The starting design is a nanobody against an ArsR/SmtB family transcription factor from Fibrella forsythiae, and the modelling cannot place it on the target with any confidence. All structures and outcomes here come from computation, and none reflects a measured affinity.

Target sequence: MPYQPTSTFEQAAYLLKGIAHPLRMQILKLLEQTPGLSVTDLMDRLQAEQSLVSHHLTRMRRKGLVVAEREGKNAYYSLSDQRFVTIIDLILDSRQLKALLGKAARGLAT

Starting nanobody: QVQLQESGGGVVGPGGSLRLACAFSGRTDGIFVIAWFRQTPGEERDFVAAIFWSSGITSYGDFVEGRFTITRDNAKNTVNLQMNFLKPEDTADYYCAAFEIPGFEVTAQYWGQGTQVTVSS

A model of the two together, with the target as the first chain:
């Protein structure tokens, strides 16, 4: 019996809308590299206020982009699916990445 | 700090192949991209290929035209550049570099010493 899910594009669009924010993209990249970060860990790495980071994490968790595990009074966040970061990297695999690295290579300070 | 060492350069005829390797050591806390650049005397370094270390997503310079393939081995901390269908225009010093790009800005870069590739007719 053949199976072809015809509604997958609506679900894909919903998830992409959830990713489409600069701070959320940075959060996802950090969690790919280091799973299990607290709000404080993310604040420090993002140079962002607690309320802003918590706001985005709450929305991202509700949309299924991250999962939270509680340990004591702290919550620790991880990616729910590695594919969310793959999408971000494909977008960053644009002319802009080539220009960014090329500019750095030409204007070197070690 | 990150240290890089290239190997695999040499002399090959037109249409030939070479495989460059970049071994790196050290730790980085940021988003980490490894790239290959090439340079001929009197010219600026030219972008060849890059790979996001953690995801494996790749990018190539326009002149590559599908002839080169960048790959990584996370277990061995190595990046390889398979170079096929080489042309005399590919003759250059090839450099491996590592970039930390938190927030899509380069905050640190590390360079190898280079390996010479010569394509002679």
């Amino acid at each position: 019996m053949p199976y072809q899910p015809t509604s997958t594009f609506e679900q894909a669009a919903y998830l992409l809308k959830g990713i489409a924010h600069p701070l959320r993209m940075q959060i996802l990249k950090l969690l790919e590299q280091t799973p299990g970060l607290s709000v404080t860990d993310l604040m420090d790495r993002l140079q962002a206020e607690q309320s802003l980071v918590s706001h985005h994490l709450t929305r991202m968790r509700r949309k299924g982009l991250v999962v939270a595990e509680r340990e004591g009074k702290n919550a620790y966040y991880s990616l729910s699916d590695q594919r969310f970061v793959t999408i971000i990297d494909l977008i960053l695999d644009s002319r802009q990445l080539k220009a960014l690295l090329g500019k750095a290579a030409r204007g070197l300070a070690t | 700090q990150v240290q890089l060492q290239e190997s695999g350069g040499g002399v090959v005829g037109p249409g030939g192949s070479l495989r460059l390797a970049c071994a790196f050591s050290g730790r980085t806390d940021g988003i980490f991209v490894i790239a290959w650049f090439r340079q001929t005397p009197g010219e600026e370094r030219d972008f060849v290929a890059a790979i996001f270390w953690s995801s494996g997503i790749t990018s190539y310079g326009d002149f590559v035209e599908g002839r080169f393939t960048i790959t990584r081995d996370n277990a061995k901390n190595t990046v390889n550049l398979q170079m096929n269908f080489l042309k005399p225009e590919d003759t250059a010093d090839y450099y491996c570099a590592a970039f930390e790009i938190p927030g899509f800005e380069v905050t640190a870069q590390y360079w190898g010493q280079g390996t010479q590739v010569t394509v002679s007719s």

Residues are numbered sequentially along each chain, not by an antibody scheme. Each trial makes replacements in the template, meaning the best design so far, and is compared with it.

Problem: Trial 1 makes I57D+F104H, in the binder's CDR2 and CDR3, where neither old residue has reliable contacts. What comes of making two hydrophobic side chains polar?

Solution: The variant scores below the template. Its placement is also uncertain, so contacts cannot explain the drop or assign it to either replacement.

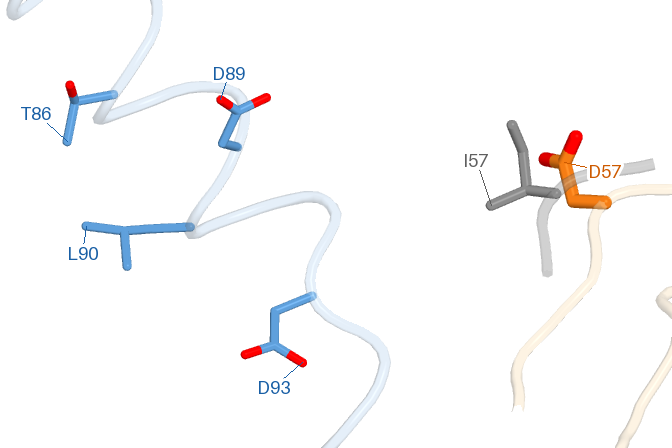
I57D near target T86, D89 and L90, with the old side chain in gray, the new one in orange and target residues in blue. Throughout, dashed lines are the polar contacts of just the one model drawn; the discussion ignores those that don't recur across predictions.

Problem: In trial 2, S55R puts a long, positive side chain in CDR2, replacing a serine with no known partner. How does it fare?

Solution: It is predicted to be harmful, and no dependable pose emerges. The position may prefer something smaller, but that is only a guess.

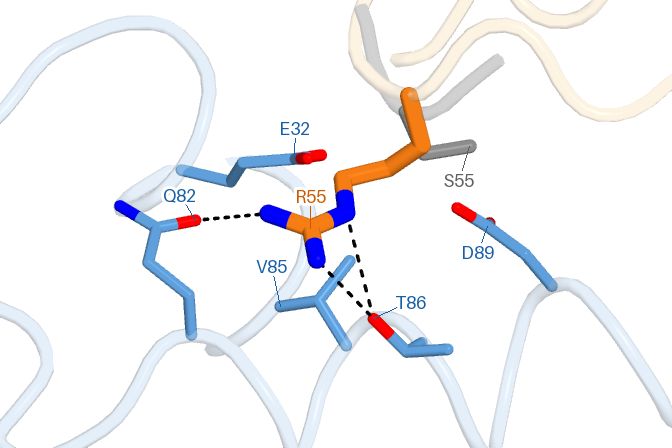
S55R with target E32, T86 and D89.

Problem: Trial 3, F99I+V106M, reshapes two hydrophobic CDR3 residues whose contacts are unknown. Does the ranking move?

Solution: The variant ranks lower. Both positions stay nonpolar, so shape may matter, though there is no trustworthy structure to check this against.

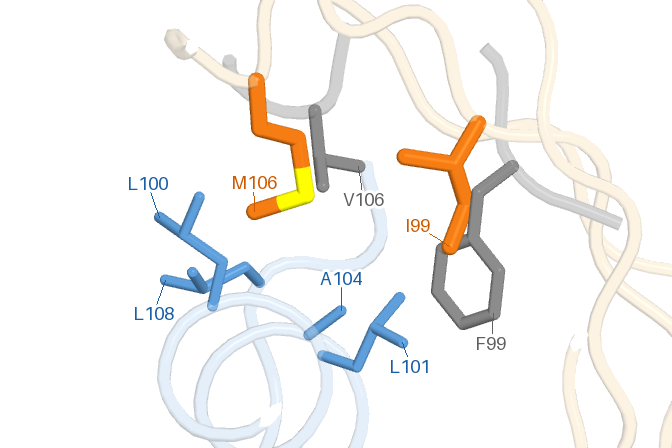
F99I+V106M with target L100, L101, A104 and L108.

Problem: Trial 4 changes neighboring CDR2 serines, neither with established contacts. What does S54N+S55T do?

Solution: The pair is predicted to be harmless, ranking about level with the template, which stays. Both replacements are modest and polar, and the binder's placement remains unresolved.

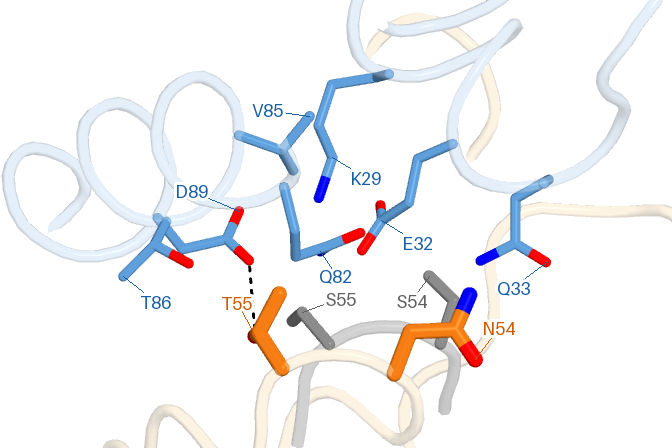
S54N+S55T with target E32, Q33, T86 and D89.

Problem: F52A, in trial 5, removes a CDR2 aromatic ring whose partners are not yet known. What follows?

Solution: The modelled interaction gets weaker. The ring might support the loop or meet the target, and without a reliable pose these cannot be told apart.

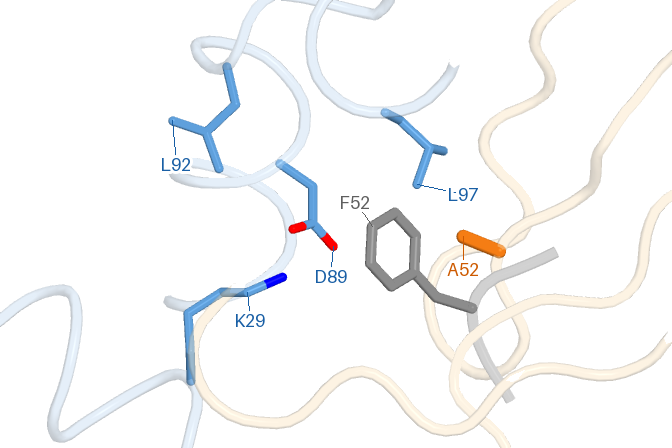
F52A with target K29, D89, L92 and L97.

Problem: Trial 6 is F99T+Q109D, giving up a ring and adding a negative charge at CDR3 positions with no assigned contacts. How does it compare?

Solution: It scores below the template and still has no settled position on the target. Both variants lacking F99 have ranked lower, but each carries a second replacement.

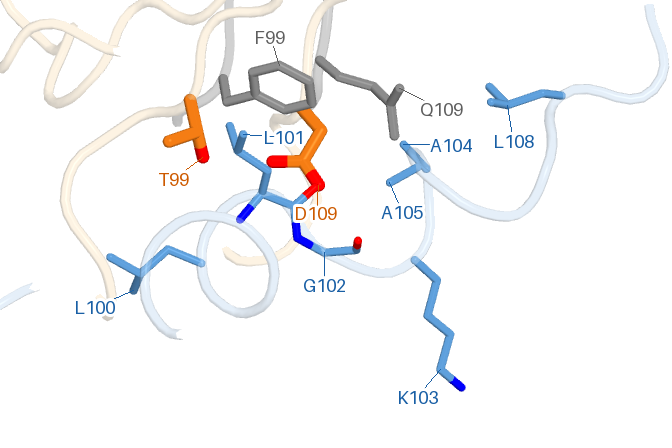
F99T+Q109D with target L101, A104, A105 and L108.

Problem: Trial 7, F32N+G103I, takes a ring out of CDR1 and adds a branched side chain to CDR3. Neither old residue has a defined contact. What is the effect?

Solution: The variant ranks far higher and becomes the template, now with a confident pose. Binder I103 rests against target Q26 and L30, while binder N32 only grazes target Q33. Isoleucine plausibly supplies a hydrophobic anchor that glycine cannot, although the two replacements are not tested apart.

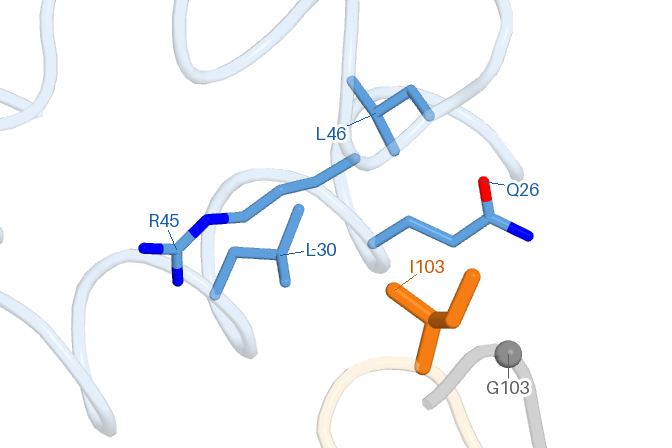
G103I with target Q26, L30, R45 and L46.

Problem: In CDR2, binder S54 lies against target E32, and binder S55 touches target T86 and hydrogen-bonds to D89. How does S54G+S55H do in trial 8?

Solution: The modelled interaction gets weaker. Binder H55 keeps the hydrogen bond and packs against target T86 and D89, but G54 has no lasting contact. Elsewhere, binder P102 meets target Q33, while binder F37 leaves target G102 and binder I57 leaves target T86. Lost packing at 54 or extra bulk at 55 could be responsible.

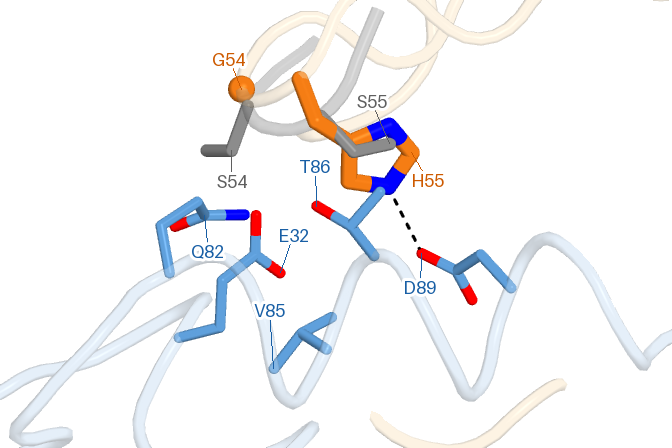
S54G+S55H with target E32, T86 and D89.

Problem: Binder S59, in CDR2, sits against target S94. What happens with the somewhat larger amide of S59N in trial 9?

Solution: The replacement is predicted to be advantageous and is carried into the template. N59 keeps target S94 and also reaches L97, though binder F37 loses touch with target G102. The added reach along this target helix probably explains the gain.

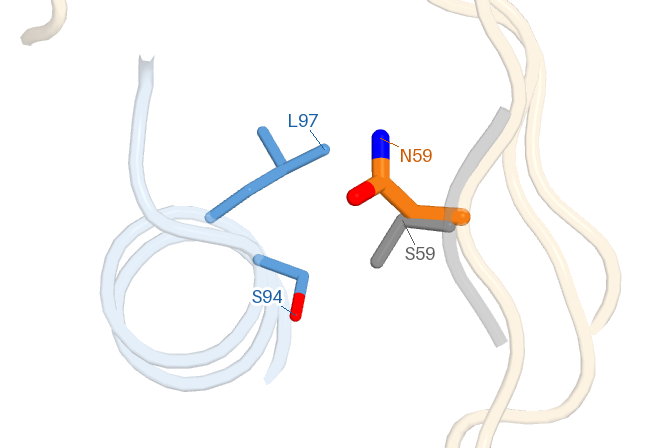
S59N with target S94 and L97.

Problem: Binder N32 now hydrogen-bonds to target Q33, and binder G56 in CDR2 has no regular partner. Where does N32F+G56S rank in trial 10?

Solution: It ranks far lower. Binder F32 leans on target K29 and cannot make the hydrogen bond, while S56 finds no steady contact. Binder S55, I103 and F104 lose their packing with target T86, L30 and L97, respectively. This suggests that N32 contributed in trial 7, but losing a flexible glycine at 56 could also disturb CDR2.

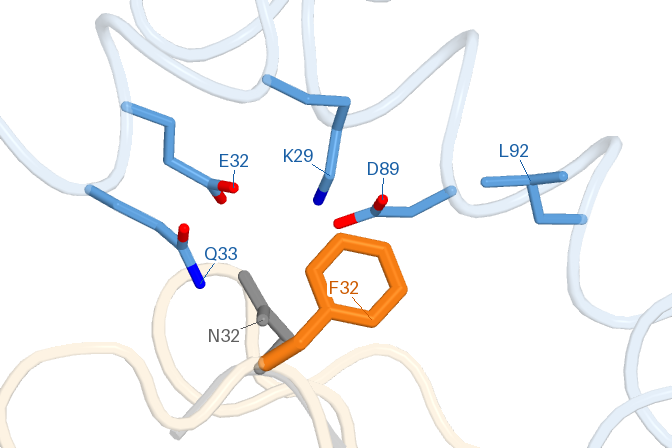
N32F with target K29, E32 and Q33.

Problem: The ring of binder F99 lies against target L101 and A104. What does a polar side chain do there, with F99Q in trial 11?

Solution: It is predicted to be very damaging. Q99 keeps only target L101, and the binder shifts. In CDR1, D29 forms a salt bridge with target R45, I31 a backbone hydrogen bond with target Q33, and N32 a hydrogen bond with target K29. Meanwhile binder F37 and S55 lose packing with target A105 and T86, and binder D62 loses its salt bridge to target K98. The new polar links apparently cannot make up for a ring seated on a nonpolar surface, which fits the earlier trials with isoleucine and threonine here.

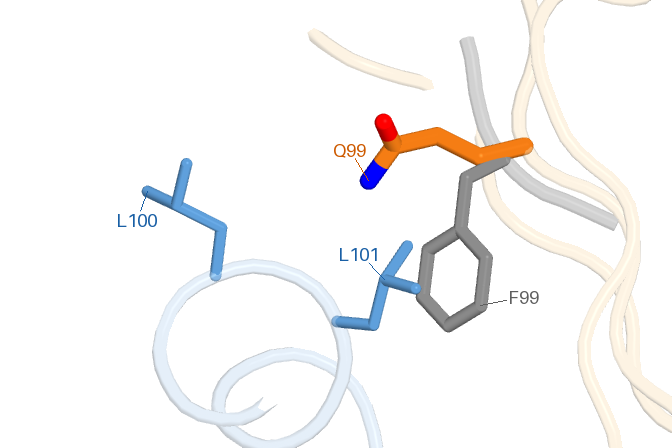
F99Q with target L100 and L101, the old binder laid onto the new pose.

Problem: Binder S55 touches target T86 and hydrogen-bonds to D89, while binder I57 covers target T86, D89 and L90. What is the result of S55N+I57L in trial 12?

Solution: The variant scores far below the template. Binder N55 retains the hydrogen bond and L57 retains target D89 and L90, but neither touches T86. The larger residue at 55 or the different branching at 57 may fit poorly, though these small contact changes do not fully explain so large a drop.

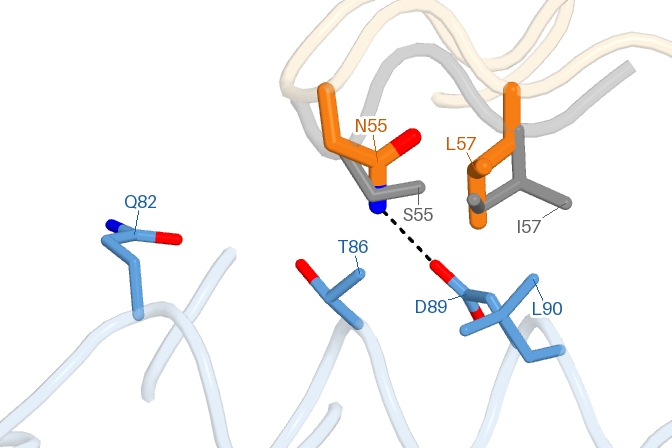
S55N+I57L with target Q82, T86, D89 and L90.

Problem: Trial 13, N32R+N59D, charges two neutral binder residues. N32 hydrogen-bonds to target Q33, and N59 rests on target S94 and L97. How do the charges fare?

Solution: The modelled interaction gets much weaker. Binder R32 forms a salt bridge with target D89, but gives up Q33 and comes close to the likewise positive K29. Binder D59 hydrogen-bonds to target S94 and pairs with K98, but leaves L97. Binder G30, I57 and F104 also lose contacts with target Q33, T86 and Q96, respectively. Repulsion and lost packing seem to outweigh the salt bridges, though neither replacement can be blamed alone.

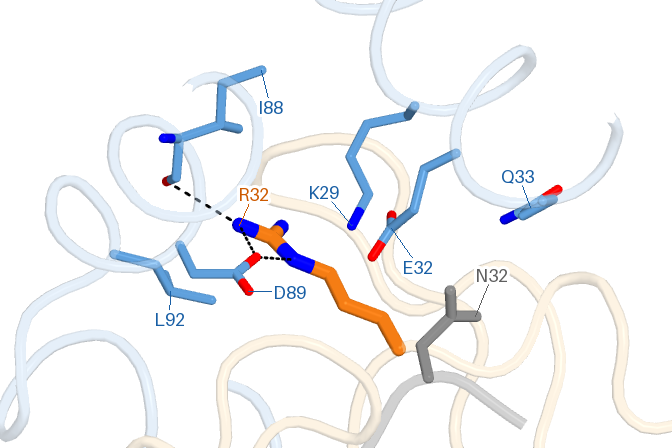
N32R with target K29, Q33 and D89.

Problem: Binder F104 spreads over target L92, Q96, L97 and L100. What does F104L change in trial 14?

Solution: It is predicted to be tolerated, with about the same rank, so the template keeps F104. Binder L104 touches only target L92, so the contacts do not explain the unchanged result. Hydrophobic character may count for more than the ring, in keeping with the lower rank of the histidine variant in trial 1.

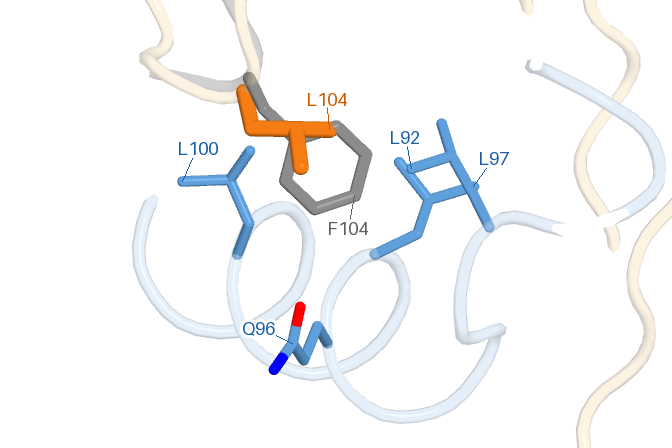
F104L with target L92, Q96, L97 and L100.

Problem: Trial 15 combines S55K+E100N. Binder S55 hydrogen-bonds to target D89 beside T86, and binder E100 in CDR3 just brushes target Q33. How does the pair score?

Solution: It scores far below the template, and the pose becomes unreliable. Lysine might seem a natural partner for target D89, but, like arginine in trial 2, it may be too long for the site. E100N could also contribute.

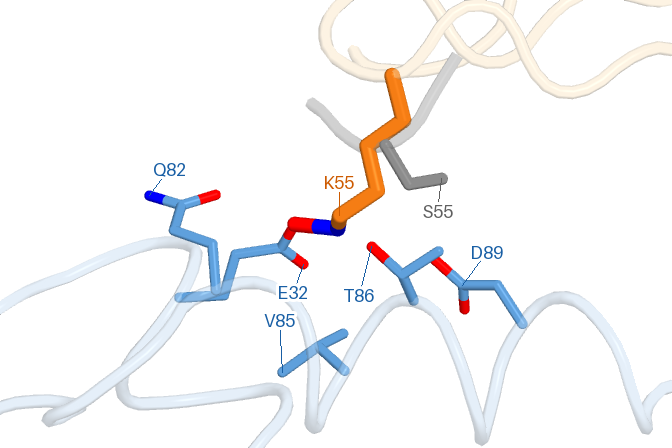
S55K with target E32, T86 and D89.

Problem: Binder S54 contacts target E32, and binder I57 contacts target T86, D89 and L90. What does trial 16, S54R+I57V, bring?

Solution: The pair is predicted to be helpful, and both replacements join the template. Binder R54 packs against target E32, where opposite charges may attract, although no salt bridge is seen. V57 keeps target D89 and L90 but leaves T86, and binder G30 loses its backbone hydrogen bond to target Q33. The contacts do not show which replacement helps. They do suggest that position 57 can do without T86.

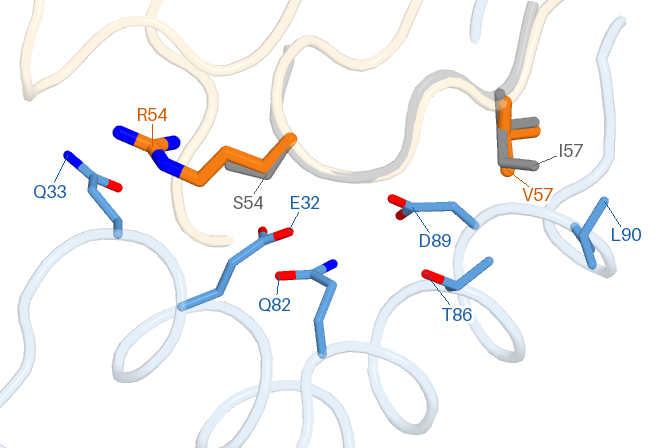
S54R+I57V with target E32, T86, D89 and L90.

Problem: Binder V57 lies on target D89 and L90, and binder N59 on target S94 and L97. What happens when trial 17 restores the starting residues with V57I+N59S?

Solution: The variant ranks lower. Binder I57 regains target T86 and binder G30 recovers its bond to target Q33, but S59 only skims target S94 and L97. The thinner packing at 59 is a likely cause, in agreement with trial 9, though V57I may play a part.

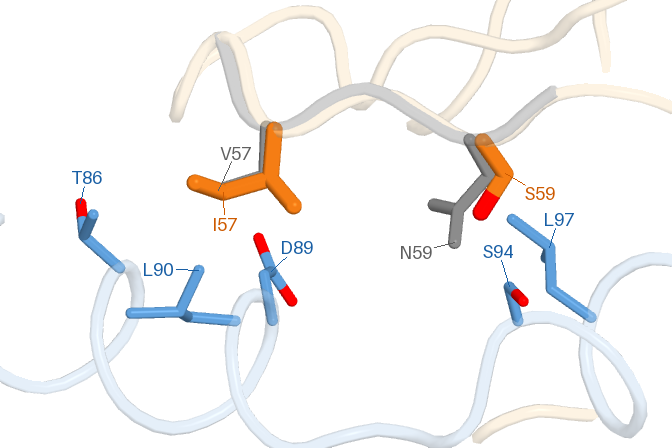
V57I+N59S with target T86, D89, L90, S94 and L97.

Problem: Binder S55 nestles against target T86 and D89, hydrogen-bonding to the latter. Binder P102 in CDR3 lightly touches target K29, L30 and Q33. How does S55D+P102I fare in trial 18?

Solution: The pair is predicted to be very harmful, and the binder can no longer be placed with confidence. Aspartate would bring a negative charge next to target D89, and removing proline could loosen the loop that presents binder I103. Either might account for the result.

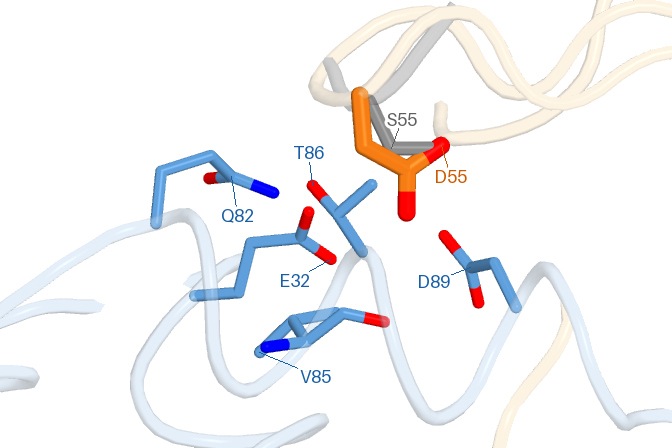
S55D with target E32, T86 and D89, the variant laid onto the earlier design's pose.

The best design overall is the template from trial 16, carrying F32N+S54R+I57V+S59N+G103I. It ranks far higher than the start and has a confident predicted interface.

Final nanobody: QVQLQESGGGVVGPGGSLRLACAFSGRTDGINVIAWFRQTPGEERDFVAAIFWRSGVTNYGDFVEGRFTITRDNAKNTVNLQMNFLKPEDTADYYCAAFEIPIFEVTAQYWGQGTQVTVSS

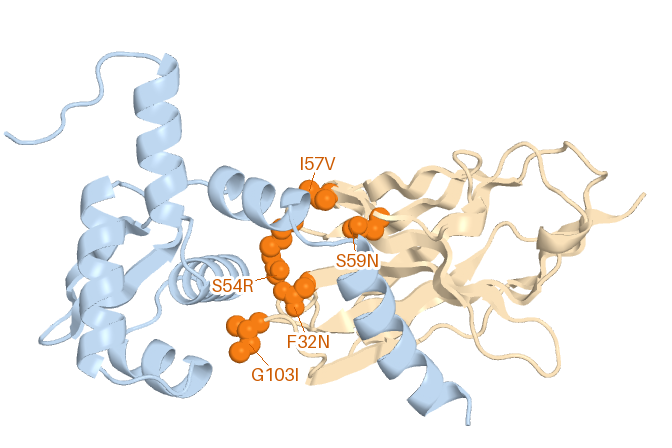
The whole final complex, with the target in pale blue, the binder in pale orange and side chains that differ from the start as orange spheres.

The predictions favor a binder that covers this target's leucine-rich helices with hydrophobic side chains. In CDR3, that means I103 against target Q26 and L30, an aromatic F99 against target L101, and phenylalanine or leucine at 104 by target L92. Binder V106 and Q109 extend the contact over target L100, A104 and L108. The framework also takes part, with F37 and W111 around target A105, E44 against target R106, and F47 and the salt-bridging D62 at target K98.

In CDR2, the predictions favor keeping F52 against target D89 and L97, a small hydroxyl-bearing residue at 55 to hydrogen-bond with target D89, and a neutral asparagine at 59 to reach target S94 and L97. R54 beside target E32 and V57 on target D89 and L90 are favored as a pair. In CDR1, asparagine at 32 appears to suit the polar surface near target Q33.

The predictions argue against giving up the binder's rings at 52 or 99. Less certainly, since the evidence comes mostly from paired replacements, they disfavor large or charged residues at binder positions 32 and 55, and aspartate at 57 or 59. New salt bridges do not appear to repay the loss of close packing on this target.